User: The target is the MI domain of Arabidopsis thaliana MA3 domain-containing translation regulatory factor 3.

Target sequence: DYKKAAASIINEYFSTGDVDVAAADLIELGSSEYHPYFIKRLVSVAMDRHDKEKEMASVLLSALYADVINPNQIRDGFVLLLESADDFVVDIPDAVNVLALFLARAVVDDILPPAFLPRAAK

Starting minibinder: MSKEEIFEKKLKNKYGDLSGLKSKKDMSPLEVRKQNKEKRKKSKEILEDPELRKVFIEAAKNA

Here is the predicted structure of the unmutated complex.
């Protein structure tokens, strides 16, 4: 299923750093309607890892943008992440700051429109 | 002007157009590494600006 395949792709990517392999695997997996879940899972795993993996997660998102995961799906993935923010804080005291960094990087990488931020801050 | 439009304008005015660089398809591995380093630095700088940081932190708190 998609959850198991996504976990495998993410674990392999964090082990190798190979963006092209991760992208190819995601394309082959198909079921593109679930790609917002892939984004949520990628960042969620990275939040519990070291700064190296957090940087790798941001790099992968930018590489997947438009070519593999369309702009609306990127936005939807971040919506899913923000909906889970209270859950992350339970285990990761710094979760709000870490999420803020991922959001800022996405805006800098031009994969998340700046207007998303004031709207989410409601 | 809406809250969203004000934020977008302020961000663009202060940090400019980040899309002045080559397409990723045309970049060497060294150029990609340099661009990623610049983007990481800029994202940290954005969060050091109190006005901008407030918006990002409030979005992340989405309570």
């Amino acid at each position: 299923d998609y959850k198991k395949a996504a976990a495998s792709i993410i674990n392999e990517y964090f082990s190798t750093g190979d963006v092209d392999v991760a992208a190819a695997d995601l394309i082959e997996l198909g079921s593109s309607e679930y790609h917002p879940y892939f984004i949520k899972r990628l960042v969620s795993v990275a939040m519990d890892r070291h700064d190296k993996e957090k940087e790798m997660a941001s790099v992968l998102l930018s590489a997947l943008y438009a070519d593999v995961i369309n702009p609306n799906q990127i936005r939807d993935g971040f919506v899913l992440l923000l909906e889970s923010a209270d859950d992350f804080v339970v285990d990761i005291p710094d979760a709000v700051n870490v999420l803020a960094l991922f959001l800022a990087r996405a805006v800098v990488d031009d994969i998340l429109p700046p207007a998303f931020l004031p709207r989410a801050a409601k | 002007m809406s809250k969203e439009e004000i934020f977008e304008k302020k961000l663009k005015n202060k940090y400019g157009d980040l899309s002045g660089l080559k397409s990723k398809k045309d970049m060497s591995p060294l150029e990609v590494r340099k661009q990623n380093k610049e983007k990481r630095k800029k994202s940290k700088e954005i969060l050091e600006d109190p006005e901008l940081r407030k918006v990002f932190i409030e979005a992340a708190k989405n309570a």

Model: All structures and binding changes here are computed predictions, not observations.

User: Does the binder variant with Glu4→Tyr, Asn36→Gln and Lys39→Ile bind less or more avidly than the starting design?

Model: Less avidly, by prediction, so the start remains the template, the design that mutations build on. Gln36 gains a hydrogen bond to target Arg105, but the salt bridges from Glu4 to target Arg119 and Lys39 to target Asp109 disappear, which may outweigh it.

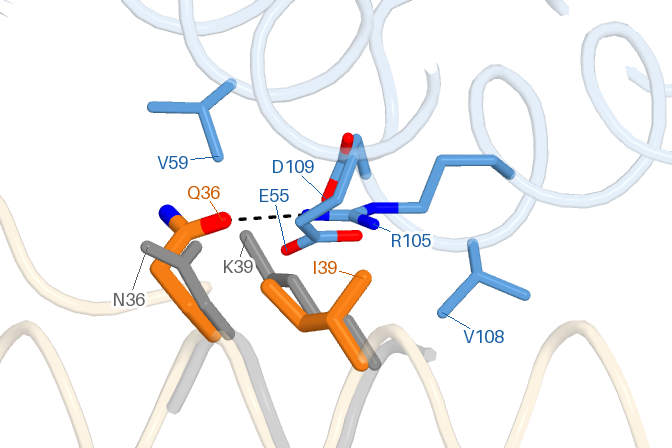
Lys39→Ile and Asn36→Gln near target Val59, Arg105 and Asp109, with old side chains gray, new ones orange and target residues blue. The close-ups each come from a single predicted structure, whose polar contacts are dashed; a bond that most other predictions lack is treated as absent in the text.

User: Does the Glu38→Leu, Arg40→Ala and Val55→Thr variant gain or lose affinity?

Model: It gains a little predicted affinity and becomes the template. Thr55 rests against target Leu117 and Pro118 as the similarly shaped valine does, while positions 38 and 40 hardly engage the target. The contacts don't explain the gain.

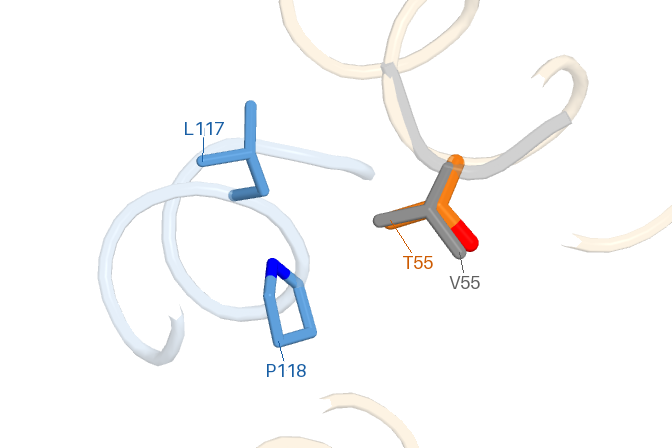
Val55→Thr beside target Leu117 and Pro118.

User: Is the binder improved by Lys3→Tyr, Asn36→Glu, Arg53→Tyr and Ala60→Trp?

Model: It appears not; predicted binding worsens greatly, and the template stays. The variant cannot be placed reliably, so its contacts are unknown. Tryptophan may be too large where Ala60 meets target Val96, and Arg53's hydrogen bond to target Asn97 may be missed.

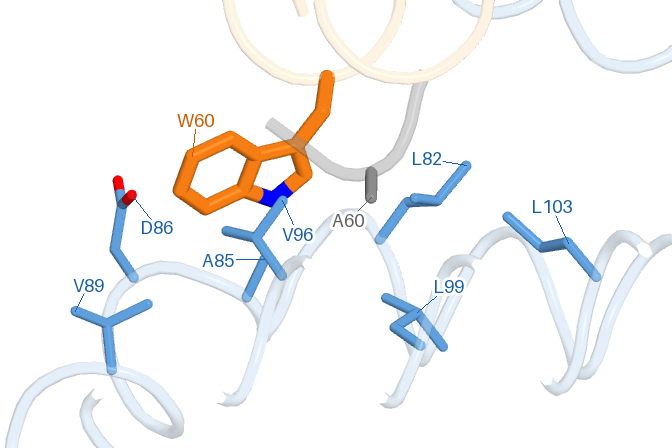
Ala60→Trp with target Leu82, Val96, Leu99 and Leu103.

User: Briefly: Phe7→Arg, Glu8→Ile, Lys44→Ser and Ala59→Val, and binding?

Model: They impair predicted binding severely and are dropped. Phe7 covers target Pro114, Leu117 and Pro118, a nonpolar patch where charged arginine finds no lasting hold. Val59 reaches target Leu82 and Leu103, and contacts along the binder's first helix rearrange. Losing the ring is a plausible cause, though not isolated.

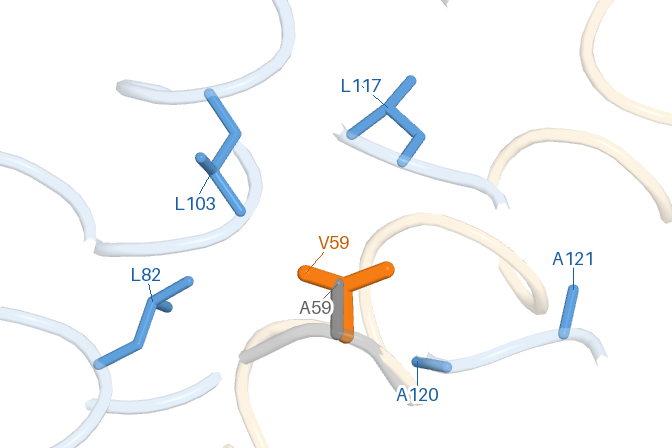
Ala59→Val among target Leu82, Leu103, Leu117 and Ala120.

User: How does binding shift, if at all, with Tyr15→Ile, Lys24→Tyr, Asn36→Gly and Ser43→Ala?

Model: It is predicted to shift upward, making this variant the template. Ile15 meets target Val108, whereas tyrosine there has no steady partner. In the binder's loop, Tyr24 exchanges lysine's hydrogen bond to the target's Ser62 backbone for packing against Val59, Ser62 and Ala63. Ala43 stays against target Ala104 and Arg105, and position 36 remains peripheral. Added nonpolar contact probably helps.

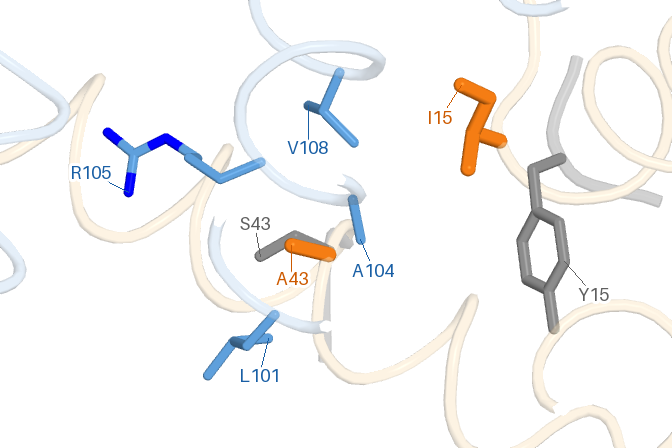
Ser43→Ala and Tyr15→Ile near target Ala104, Arg105 and Val108.

User: With Gly36→His, Ile46→Leu and Glu58→Phe, does it bind less or more avidly?

Model: Less avidly in the prediction, so the template stands. His36 touches target Val59 and hydrogen-bonds to Arg105, Leu46 meets target Val108, and Phe58 keeps target Ala121. However, Tyr24 leaves target Val59, and Lys39 loses its packing on target Arg105 and its salt bridge. The new contacts may displace better ones.

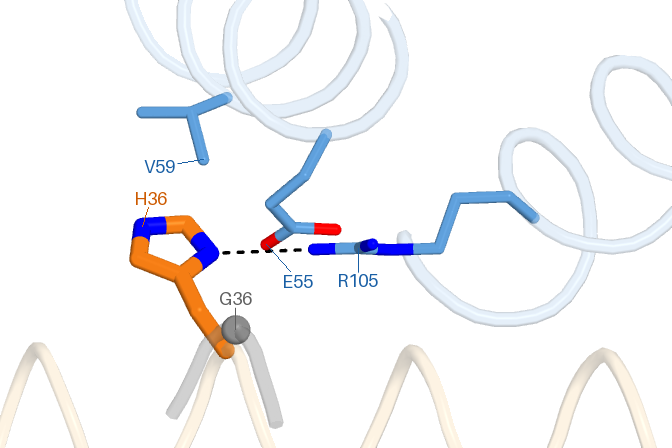
Gly36→His near target Glu55, Val59 and Arg105.

User: Explain whether the Leu47→Phe, Phe56→Met and Ile57→Gln variant gains or loses affinity.

Model: It loses much predicted affinity and is discarded. Met56 lacks the phenylalanine's contacts with target Leu103 and Val107, and Phe47 trades target Ala104 for Asn97. Gln57 hydrogen-bonds to that asparagine while binder Arg53 lets go of it. This nonpolar stretch of target helix seems less well covered, though no single mutation can be blamed.

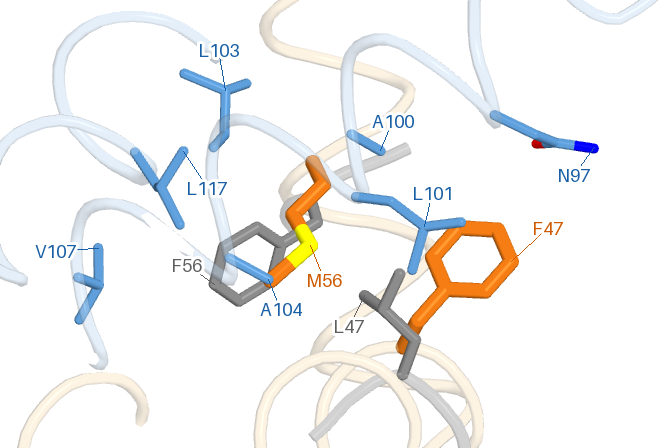
Phe56→Met and Leu47→Phe against target Ala100, Leu103, Ala104 and Val107.

User: Is the binder improved by Leu11→Val?

Model: It appears so; computed binding improves slightly, and Val11 joins the template. The shorter side chain keeps target Pro114 and gives up Val107, while binder Asn62 gains a hydrogen bond to the backbone of target Ala120. The binder may settle a little differently.

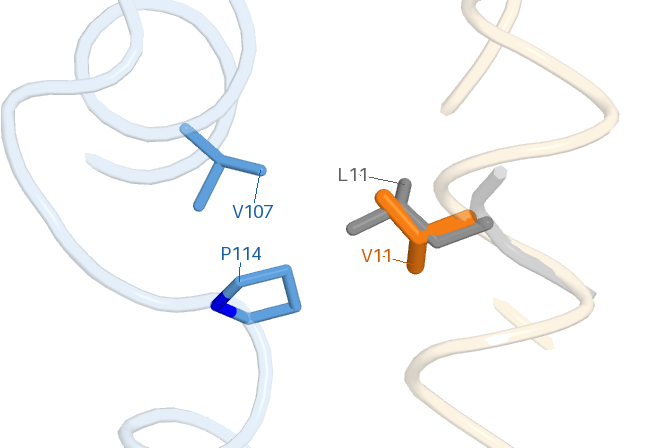
Leu11→Val beside target Val107 and Pro114.

User: Briefly: Glu58→Tyr and binding?

Model: Essentially no predicted effect, so Glu58 stays. Tyrosine only grazes target Ala121, which glutamate lies against. Binder Lys39's salt bridge and Asn62's hydrogen bond also vanish, suggesting that neither is decisive.

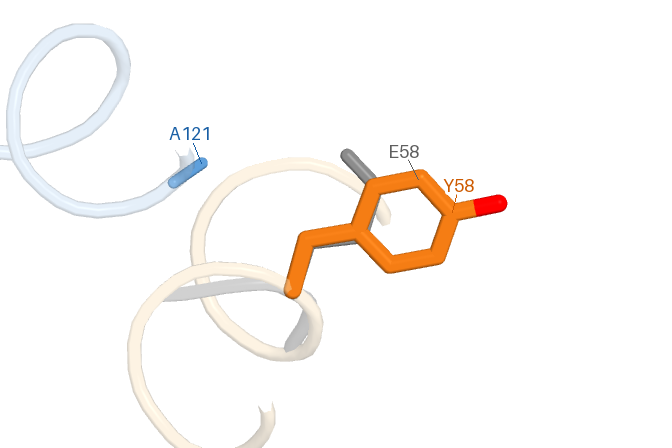
Glu58→Tyr beside target Ala121.

User: How does binding shift, if at all, with Tyr24→Lys, Ala43→Tyr and Ala60→Leu?

Model: Modelled binding shifts sharply downward, and the template is kept. The binder docks differently: Tyr43 spreads across target Ala100, Leu103, Ala104, Val107 and Leu117, Leu60 moves to target Val79 and Phe116, and Lys24 to target Val108 and Asp110. The two alanines probably allow a close approach that bulky residues prevent.

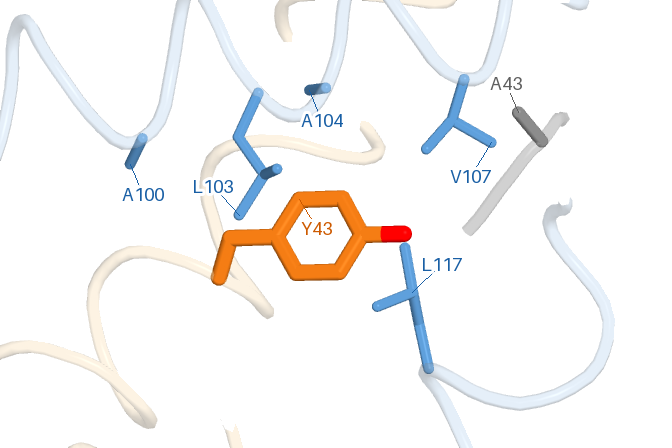
Ala43→Tyr near target Leu103, Ala104 and Val107, with the old binder laid onto the new pose.

User: Does the Gly36→Asn, Lys39→Tyr, Ala43→Phe and Ala59→Val variant bind less or more avidly?

Model: Far less avidly, as modelled, and it is set aside. The binder again sits differently. Phe43 and Tyr39 both reach target Val107 and Leu117, which binder Phe56 covers in the template. The salt bridge to target Asp109 is gone, and Val59 leaves target Ala120 and Ala121. Bulk at position 43 is again a suspect.

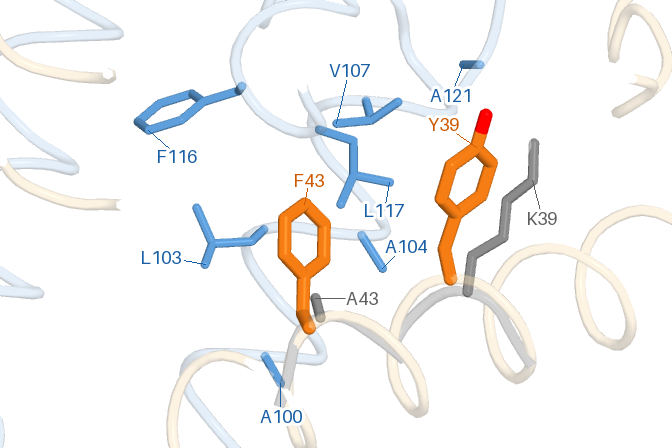
Ala43→Phe and Lys39→Tyr near target Ala104, Val107 and Leu117, with the old binder superimposed on the new pose.

User: Does the Phe7→Trp variant gain or lose affinity?

Model: Neither; predicted affinity is roughly conserved, and Phe7 stays. Tryptophan covers the same patch and adds a hydrogen bond to the backbone of target Pro114, while binder Glu4 loses its salt bridge with target Arg119. These changes may cancel.

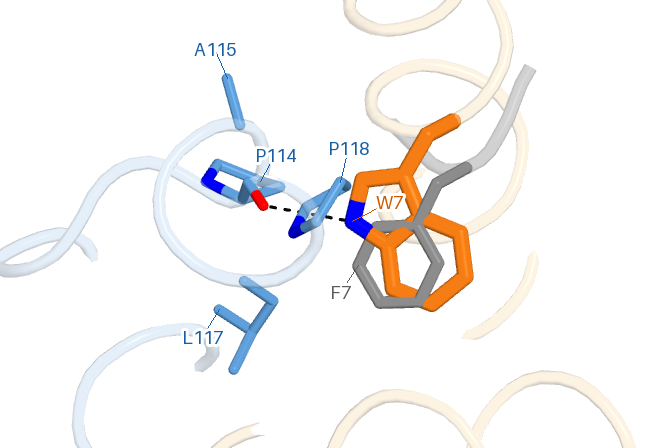
Phe7→Trp against target Pro114, Leu117 and Pro118.

User: Is the binder improved by Tyr24→Lys alone?

Model: It appears not; predicted binding worsens slightly, so Tyr24 remains. Lysine touches target Ser62 and Ala63 but lacks tyrosine's packing against target Val59 and hydrogen bond to Arg105. Binder Val32, Lys39 and Asn62 also lose interactions. This reversal suggests a modest contribution from tyrosine's ring and hydroxyl.

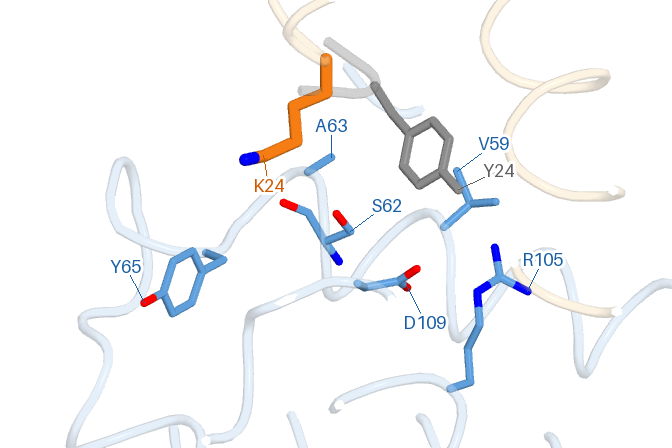
Tyr24→Lys near target Val59, Ser62, Ala63 and Arg105.

User: Briefly: Glu4→Lys, Ile15→Tyr, Lys25→Ser and Lys39→Phe, and binding?

Model: They greatly impair predicted binding and are not kept. No dependable arrangement emerges, so only the template offers clues. The mutations remove the partners of target Arg119 and Asp109, may bring a positive charge near that arginine, and replace the isoleucine lying against target Val107 and Val108.

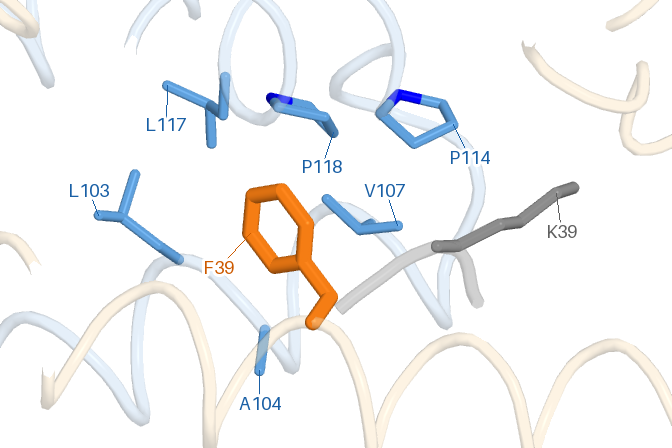
Lys39→Phe with target Leu103, Val107 and Leu117, the old binder overlaid on the new pose.

User: Which design is best overall, and what does this target want?

Model: The best is the current template, carrying Leu11→Val, Tyr15→Ile, Lys24→Tyr, Asn36→Gly, Glu38→Leu, Arg40→Ala, Ser43→Ala and Val55→Thr. It is predicted to bind far better than the start, with moderate confidence in its interface.

Final sequence: MSKEEIFEKKVKNKIGDLSGLKSYKDMSPLEVRKQGKLKAKKAKEILEDPELRKTFIEAAKNA

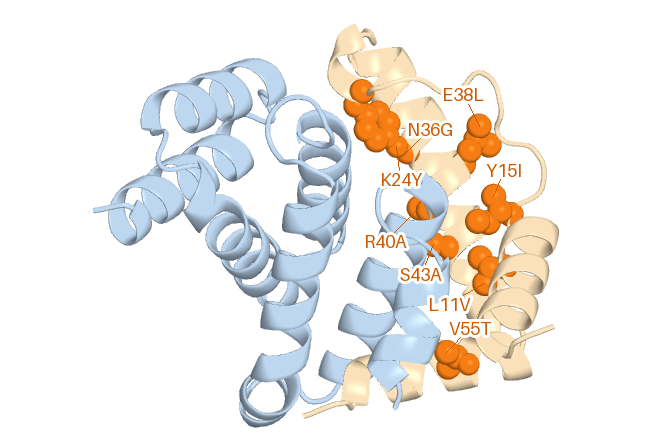
The final complex, with the target pale blue, the binder pale orange and side chains that differ from the start as orange spheres.

The predictions favor close nonpolar packing on the target's helical surface from Val96 to Val108 and from Pro114 to Ala121. On the binder, that means an aromatic ring at position 7, aliphatic residues at 11, 15 and 47, phenylalanine at 56 and small residues at 43, 59 and 60. Tyr24 extends the interface to target Val59 and Ser62. Binder Glu4 and Lys39 complement target Arg119 and Asp109, although either salt bridge can lapse with little net predicted cost.

The predictions disfavor enlarging the interface alanines, putting a charge at position 7, or replacing Glu4, Lys39 or Phe56. Those warnings come from combined mutations, so they are less certain than the isolated results: slight preferences for Val11 and Tyr24, and tolerance of Trp7 and Tyr58.